Substitutions in a minibinder designed against a winged helix-turn-helix regulator of Treponema parvum

The starting design was a 68-residue minibinder with three helices. It lay against a largely helical, hydrophobic surface of its target, a winged helix-turn-helix transcriptional regulator from Treponema parvum, of which the sequence here may be a single domain. All structures were predicted by computer, and all effects were calculated from their interfaces rather than measured.

Target sequence: MDIEKIYNAFREEIPVFTAFSDDERFKLFLRILQAGETGIHVNAVKALSHLSRPAVSHHLKILKTCGLIDFRKSGTKIYYYVSCKDKFSKLKKNLSILSQGIQDTDLEEIASSDEIKEILGSDK

Starting binder sequence: QNESEEEIEEFESILKEEVSNIIIIFANISSDDEEFKRIIKKAARALENGDFADAIRYLIELEKIIEQ

The predicted pose of the binder on its target:
């Protein structure tokens, strides 16, 4: 298993993961995702948040810069929508391939860390 | 069905699988480092509680430890 390839794949996604590391920013992302393909008016996003208007604008800028959301104009109105599903599908495929390779070589040693597997499997 | 609930469930499922895979990969890399193991456990617990921001924050801490 090429550990350096694993780190490089994760390191390429750190800006995206960093965008999700703030609770309020992640909540805003989920609210935009909830609006579906039509998106949500910028004023409605701000009205749904307890954060100040500049704070919401700051979070939206971060989410857009990372490629997680985008906006479209309809007349004078701005609608935000989630634009990242292809990006996460590609990342999921890459990580699943690497995770399966580890599983093929030594999941039994990782399973000696039974506490981690128990935690991850506890949704049963 | 283009319900917003389905969109959220699909995204959370994808994110949970991705973060789970990263945790498994990192657990395989550093079985001997106690600080690394402790942070992996925190990431796994946060993920199972649905605290995606916390889980991701812990993974970023792990990357910093590996970078040293």
């Amino acid at each position: 298993m090429d550990i350096e390839k694993i780190y490089n794949a994760f390191r390429e996604e750190i800006p995206v993961f960093t965008a999700f590391s703030d609770d309020e920013r992640f909540k805003l992302f989920l609210r935009i995702l909830q609006a579906g393909e039509t998106g949500i008016h910028v004023n409605a996003v701000k009205a749904l948040s307890h954060l100040s208007r500049p704070a919401v604008s700051h979070h939206l800028k971060i989410l857009k810069t990372c490629g997680l959301i985008d906006f479209r104009k309809s007349g004078t109105k701005i609608y935000y929508y989630v634009s990242c599903k292809d990006k996460f599908s590609k990342l999921k495929k890459n990580l699943s391939i690497l995770s399966q390779g580890i599983q093929d070589t030594d999941l039994e040693e990782i399973a000696s860390s039974d506490e981690i597997k128990e935690i991850l499997g506890s949704d049963k | 069905q283009n319900e917003s609930e389905e969109e959220i469930e699909e995204f959370e499922s994808i994110l949970k699988e991705e973060v789970s895979n990263i945790i498994i990969i990192f657990a395989n890399i550093s079985s001997d480092d106690e600080e690394f193991k402790r942070i992996i456990k925190k990431a796994a617990r946060a993920l199972e509680n649905g605290d995606f921001a916390d889980a991701i924050r812990y993974l970023i801490e792990l990357e910093k430890i590996i970078e040293q």

Along the binder's first helix, Ile8 lay on target Leu33 and Gln34, Phe11 sat among target Phe20, Phe26, Phe29, Leu33 and Phe88, and Ile25 and Phe26 reached target Ile6 and Tyr7, respectively. The second helix rested on the target's C-terminal stretch around Ile116 and Ile119. The third ran along the target from Tyr7 to Asp23, with binder Arg57 hydrogen-bonded to the backbone of target Ser21. Each candidate below carried a substitution in the binder and was compared with its parent, the best design up to that point.

The first candidate, p.Ser20Phe, had a neutral predicted effect. Ser20, in the first helix, had only grazed target Leu120, whereas the phenylalanine ring packed against it. Elsewhere, binder Phe11 gained target Leu30 and binder Glu7 lost target Leu33. Ring against leucine is a reasonable hydrophobic pairing, but it seemed to add little here, and the parent was kept.

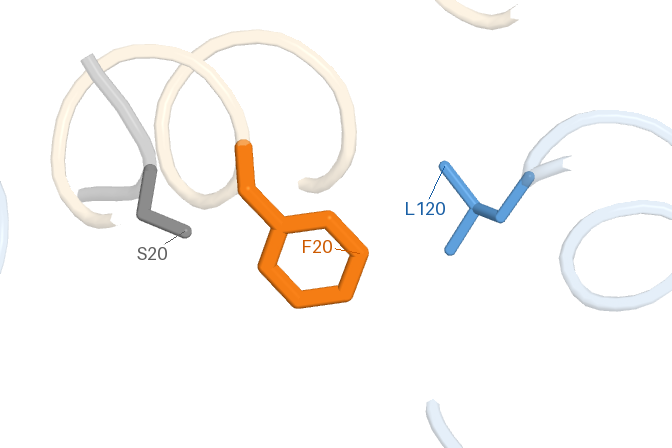
The p.Ser20Phe site beside target Leu120, with the old side chain in gray, the new one in orange and target residues in blue. In every panel, a dashed line is a polar contact in that particular model; some don't hold up in repeat predictions, and the text doesn't count them.

With p.Glu48Ser, the prediction was essentially unchanged. Glu48, in the second helix, had packed on target Ile119, and the shorter serine merely brushed Ile119 and Ser122. Binder Ile14 meanwhile picked up target Phe88. The glutamate's contact appeared dispensable, but removing it brought no advantage, and serine was not adopted.

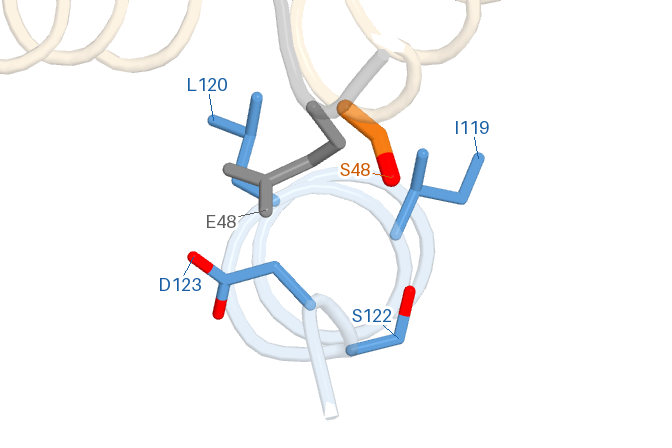
The p.Glu48Ser site with target Ile119, Leu120, Ser122 and Asp123.

The substitution p.Ser20Gln was neutral in its predicted effect. Like phenylalanine, glutamine was long enough to pack on target Leu120, and again binder Glu7 lost target Leu33. Since a small polar, a long polar and an aromatic side chain all fared alike, position 20 was probably peripheral to the interface. Ser20 stayed.

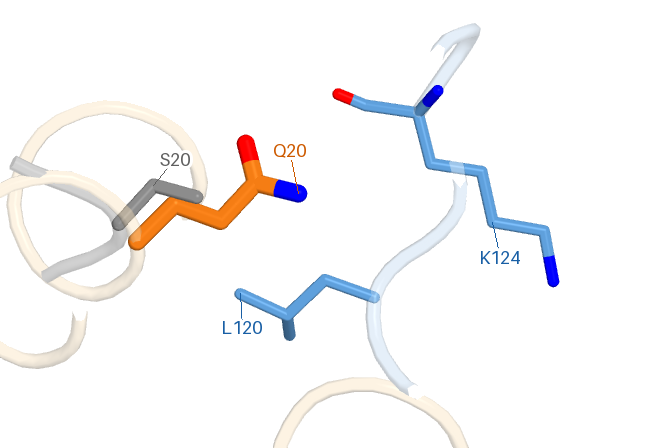
The p.Ser20Gln site with target Leu120 and Lys124.

For p.Glu3Pro, the predicted effect was positive. Glu3, in the N-terminal loop, had no steady contact with the target, while proline packed on target Leu33. Binder Ser4 and Glu7 gave up their packing on target Gln34 and Leu33, but binder Glu12, Asn21 and Ile24 gained target Leu30, Leu107 and Ala111, respectively. Proline is uncharged and restricts the backbone, so it may have helped settle the loop against a hydrophobic surface. This candidate became the parent.

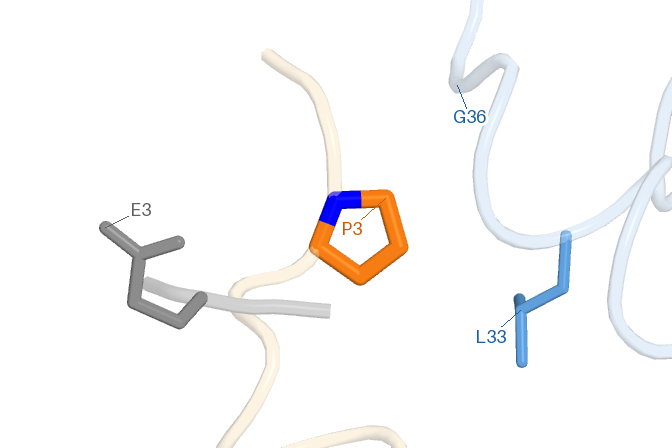
The p.Glu3Pro site with target Leu33 and Gly36, the old binder laid onto the new pose.

A strongly negative predicted effect followed from p.Ile60Tyr. In the parent, Ile60 of the third helix packed on target Phe17 and Thr18. With tyrosine, the binder could no longer be placed reliably on the target, so no new contacts could be assigned. A long, rigid ring with a hydroxyl may not fit where the compact isoleucine did. The substitution was discarded.

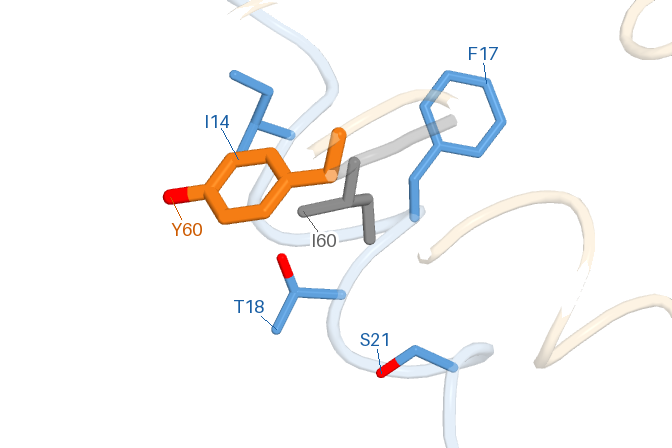
The p.Ile60Tyr site with target Ile14, Phe17, Thr18 and Ser21.

The predicted effect of p.Ile25Lys was strongly negative. Ile25, late in the first helix, had nestled among target Ile6, Ile102 and Leu107, and the lysine candidate yielded no trustworthy model of the complex. Those aliphatic side chains offer a charged amine nothing in exchange for the water it would lose, which is a likely explanation. The parent was retained.

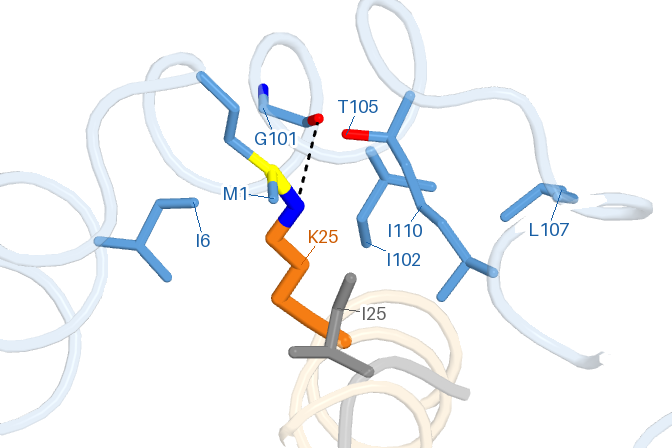
The p.Ile25Lys site with surrounding target residues, including Ile6, Ile102 and Leu107.

The candidate p.Ile14Asn showed no appreciable predicted effect. Ile14, in the first helix, had packed on target Lys92, whereas asparagine held no consistent contact. Binder Glu12 also lost target Leu30. Packing against a flexible lysine was perhaps worth little in this parent. With nothing gained, Ile14 was kept.

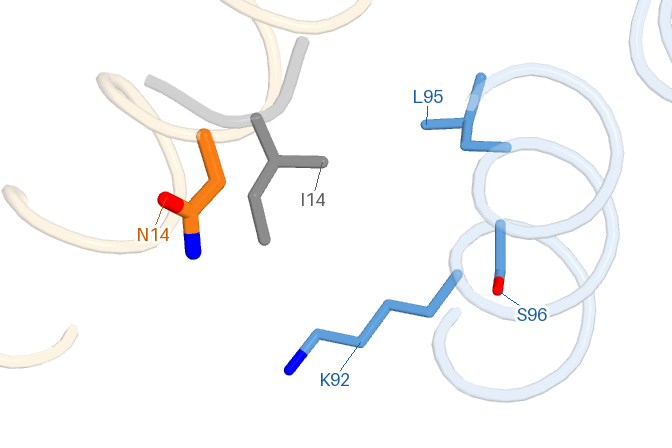
The p.Ile14Asn site with target Lys92, Leu95 and Ser96.

For p.Leu59Phe, the predicted effect was large and negative. Leu59, in the third helix, had packed on target Phe10, and with phenylalanine in its place the binder's position became uncertain. Both side chains are hydrophobic, so the difficulty was presumably one of size or shape, either against the target or within the binder's own fold. The substitution was not carried forward.

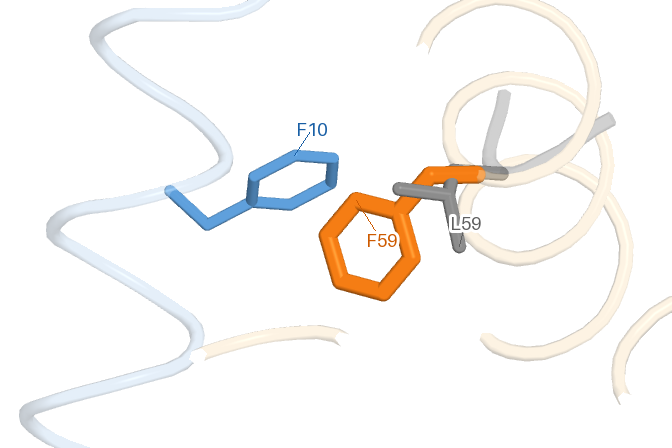
The p.Leu59Phe site with target Phe10.

The prediction stayed about level with p.Ile25Val. Isoleucine had packed on target Ile6, Ile102 and Leu107, while valine, one carbon smaller, kept Ile6 and touched Ile3 in place of the others. Taken with the lysine result, this suggested that the site needed a nonpolar side chain but allowed some latitude in size. The parent remained as it was.

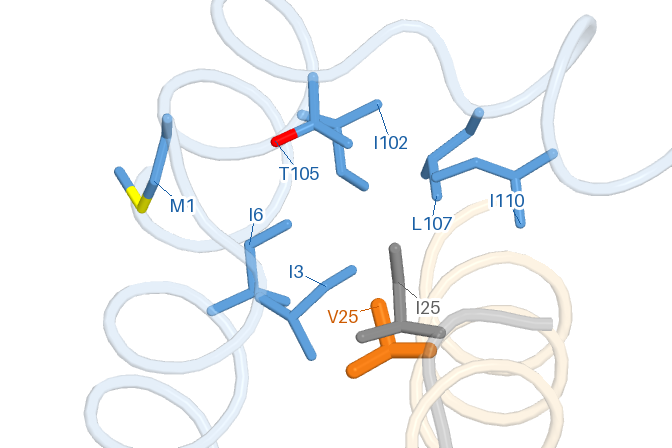
The p.Ile25Val site with surrounding target residues, including Ile3, Ile6, Ile102 and Leu107.

Introducing p.Phe26Tyr had a negative predicted effect. Binder Phe26, at the end of the first helix, had packed on target Tyr7 and Phe10, and tyrosine kept only Tyr7. Nearby, binder Ile24 lost target Ile110 and Ala111; binder Glu12 also lost target Leu30, although binder Ala44 gained target Ile119. The added hydroxyl may have drawn the ring out of its aromatic packing. Phenylalanine was retained.

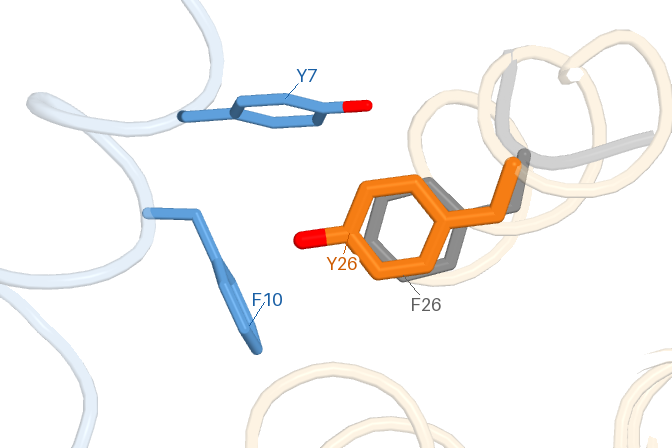
The p.Phe26Tyr site with target Tyr7 and Phe10.

The substitution p.Glu6Ile gave a positive predicted effect. Neither glutamate nor isoleucine at this position in the N-terminal loop made a steady contact with the target, so direct packing did not explain the result. Binder Ser4, however, now packed on target Gln34 and hydrogen-bonded to its backbone, and binder Ile14 gained target Leu91. Binder Pro3, Glu12 and Asn21 lost target Leu33, Leu30 and Leu107, respectively. The benefit may have been indirect, through a resettling of the loop. This candidate, carrying p.Glu3Pro/p.Glu6Ile, became the parent.

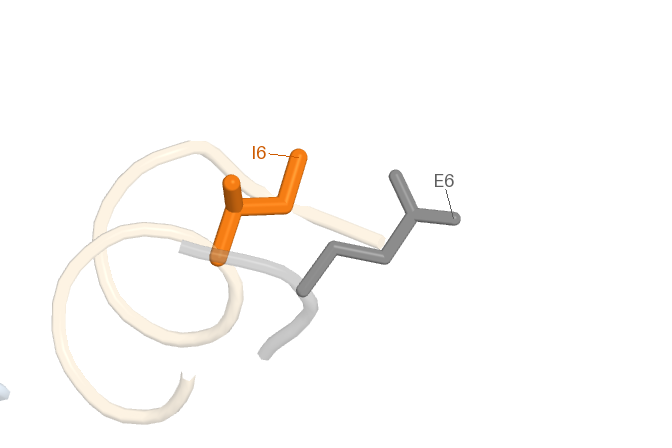
The p.Glu6Ile site, with no target residue close enough to be drawn.

With p.Ile8Val, the predicted effect was positive. Valine, at the start of the first helix, packed on target Leu30, Leu33 and Gln34, just as isoleucine had, and binder Phe11 additionally reached target Leu91. The smaller side chain may have let the helix sit a little closer while preserving the hydrophobic contact. Val8 joined Pro3 and Ile6 in the parent.

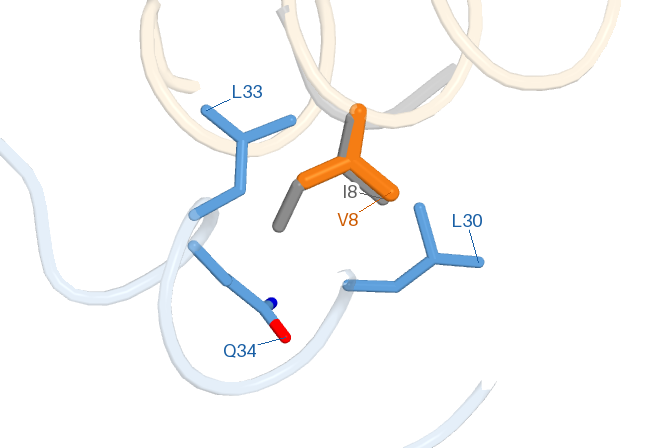
The p.Ile8Val site with target Leu30, Leu33 and Gln34.

The predicted effect of p.Arg57Tyr was markedly negative. Arg57, in the third helix, had packed on target Ser21 and donated a hydrogen bond to its backbone. Tyrosine made no such bond and hardly reached that residue, and a new contact between binder Ala44 and target Leu120 did not compensate. Arginine's long, flexible side chain is well suited to finding a backbone carbonyl, and losing this anchor probably accounted for the decline. Arg57 was kept.

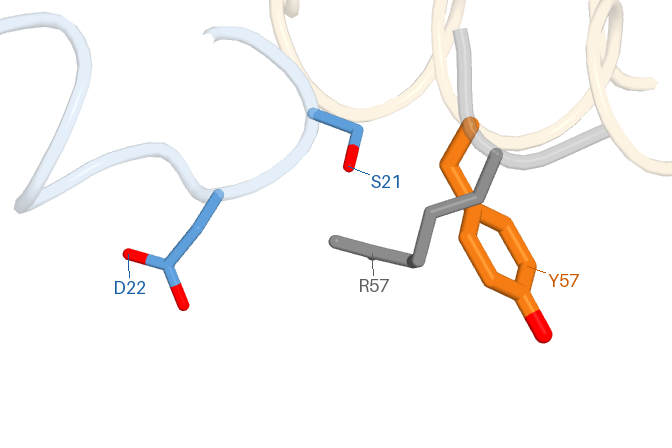
The p.Arg57Tyr site with target Ser21 and Asp22.

A positive predicted effect came with p.Glu63His. Both side chains, in the third helix, packed on target Phe10 and Ile14, so the contacts alone did not account for the difference. The salt bridge from Glu63 to target Arg11 in the starting design was no longer a steady feature of the parent. A mostly neutral ring might suit these hydrophobic neighbors better than an unpaired carboxylate. His63 was carried into the new parent.

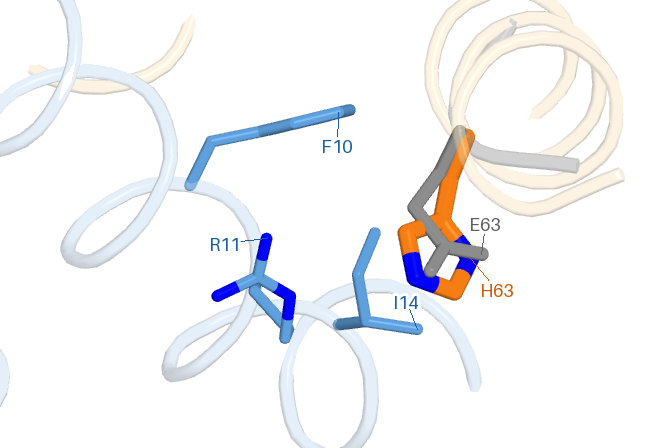
The p.Glu63His site with target Phe10, Arg11 and Ile14.

For p.Phe11Tyr, the predicted effect was strongly negative. Binder Phe11 had filled a pocket lined by target Phe20, Phe26, Phe29, Leu33, Phe88 and Leu91, of which tyrosine retained only Leu33. Binder Ile6, which by then touched target Phe88, lost that contact, and binder Ile25 lost target Gly101. The pocket seemingly had neither room nor a hydrogen-bonding partner for the hydroxyl. The substitution was rejected.

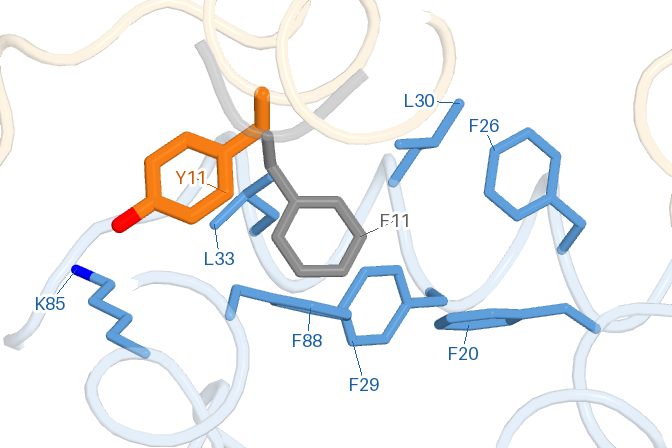
The p.Phe11Tyr site with surrounding target residues, including Phe20, Phe26, Phe29, Leu33 and Phe88.

The candidate p.Ile56Met had a negative predicted effect. Methionine packed on target Phe17, Phe20 and Ser21, as Ile56 of the third helix had, but the binder shifted on the target. Binder Ile6, Glu10 and Ile14 all lost target Phe88, while binder Phe11, Phe26 and Ile29 gained target Leu30, Ile6 and Met1, respectively. The longer, unbranched side chain may have displaced the binder, at a cost to distant packing. Isoleucine was retained.

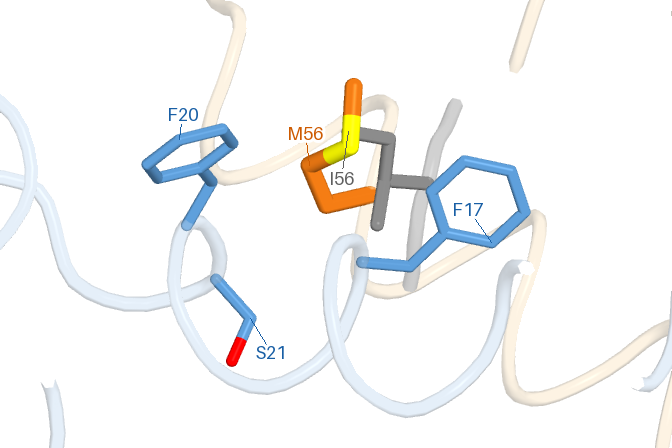
The p.Ile56Met site with target Phe17, Phe20 and Ser21.

The best design overall therefore carried p.Glu3Pro/p.Glu6Ile/p.Ile8Val/p.Glu63His. Its predicted effect relative to the starting design was strongly positive, and its interface was modelled with confidence.

Final binder sequence: QNPSEIEVEEFESILKEEVSNIIIIFANISSDDEEFKRIIKKAARALENGDFADAIRYLIELHKIIEQ

In this complex, binder Pro3 lay on target Glu37, binder Ile6 packed on target Leu33 and Phe88, and binder Glu10 formed a salt bridge with target Lys92. The first and third helices carried the interface, while the second no longer made steady contact.

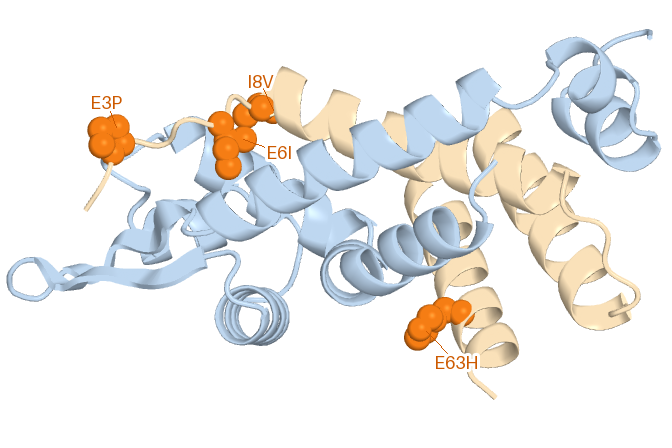
The whole final complex, with the target in pale blue, the binder in pale orange and the side chains that differ from the start as orange spheres.

Overall, the predictions favored closely fitted nonpolar side chains on the target's hydrophobic surface, together with a polar anchor. On the binder's first helix, they favored valine at 8 against target Leu30 and Leu33, phenylalanine at 11 in the aromatic pocket, isoleucine or valine at 25 near target Ile6, and phenylalanine at 26 against target Tyr7 and Phe10. On the third, they favored isoleucine at 56 and 60 over target Phe17, leucine at 59 and histidine at 63 beside target Phe10, and arginine at 57 to bond with the backbone of target Ser21. Proline at 3 and isoleucine at 6 were preferred to glutamates in the N-terminal loop, while binder positions 14, 20 and 48 tolerated the substitutions tried. The predictions disfavored a ring hydroxyl at 11 or 26, a positive charge at 25, a longer chain at 56, aromatic bulk at 59 or 60, and loss of the hydrogen bond at 57.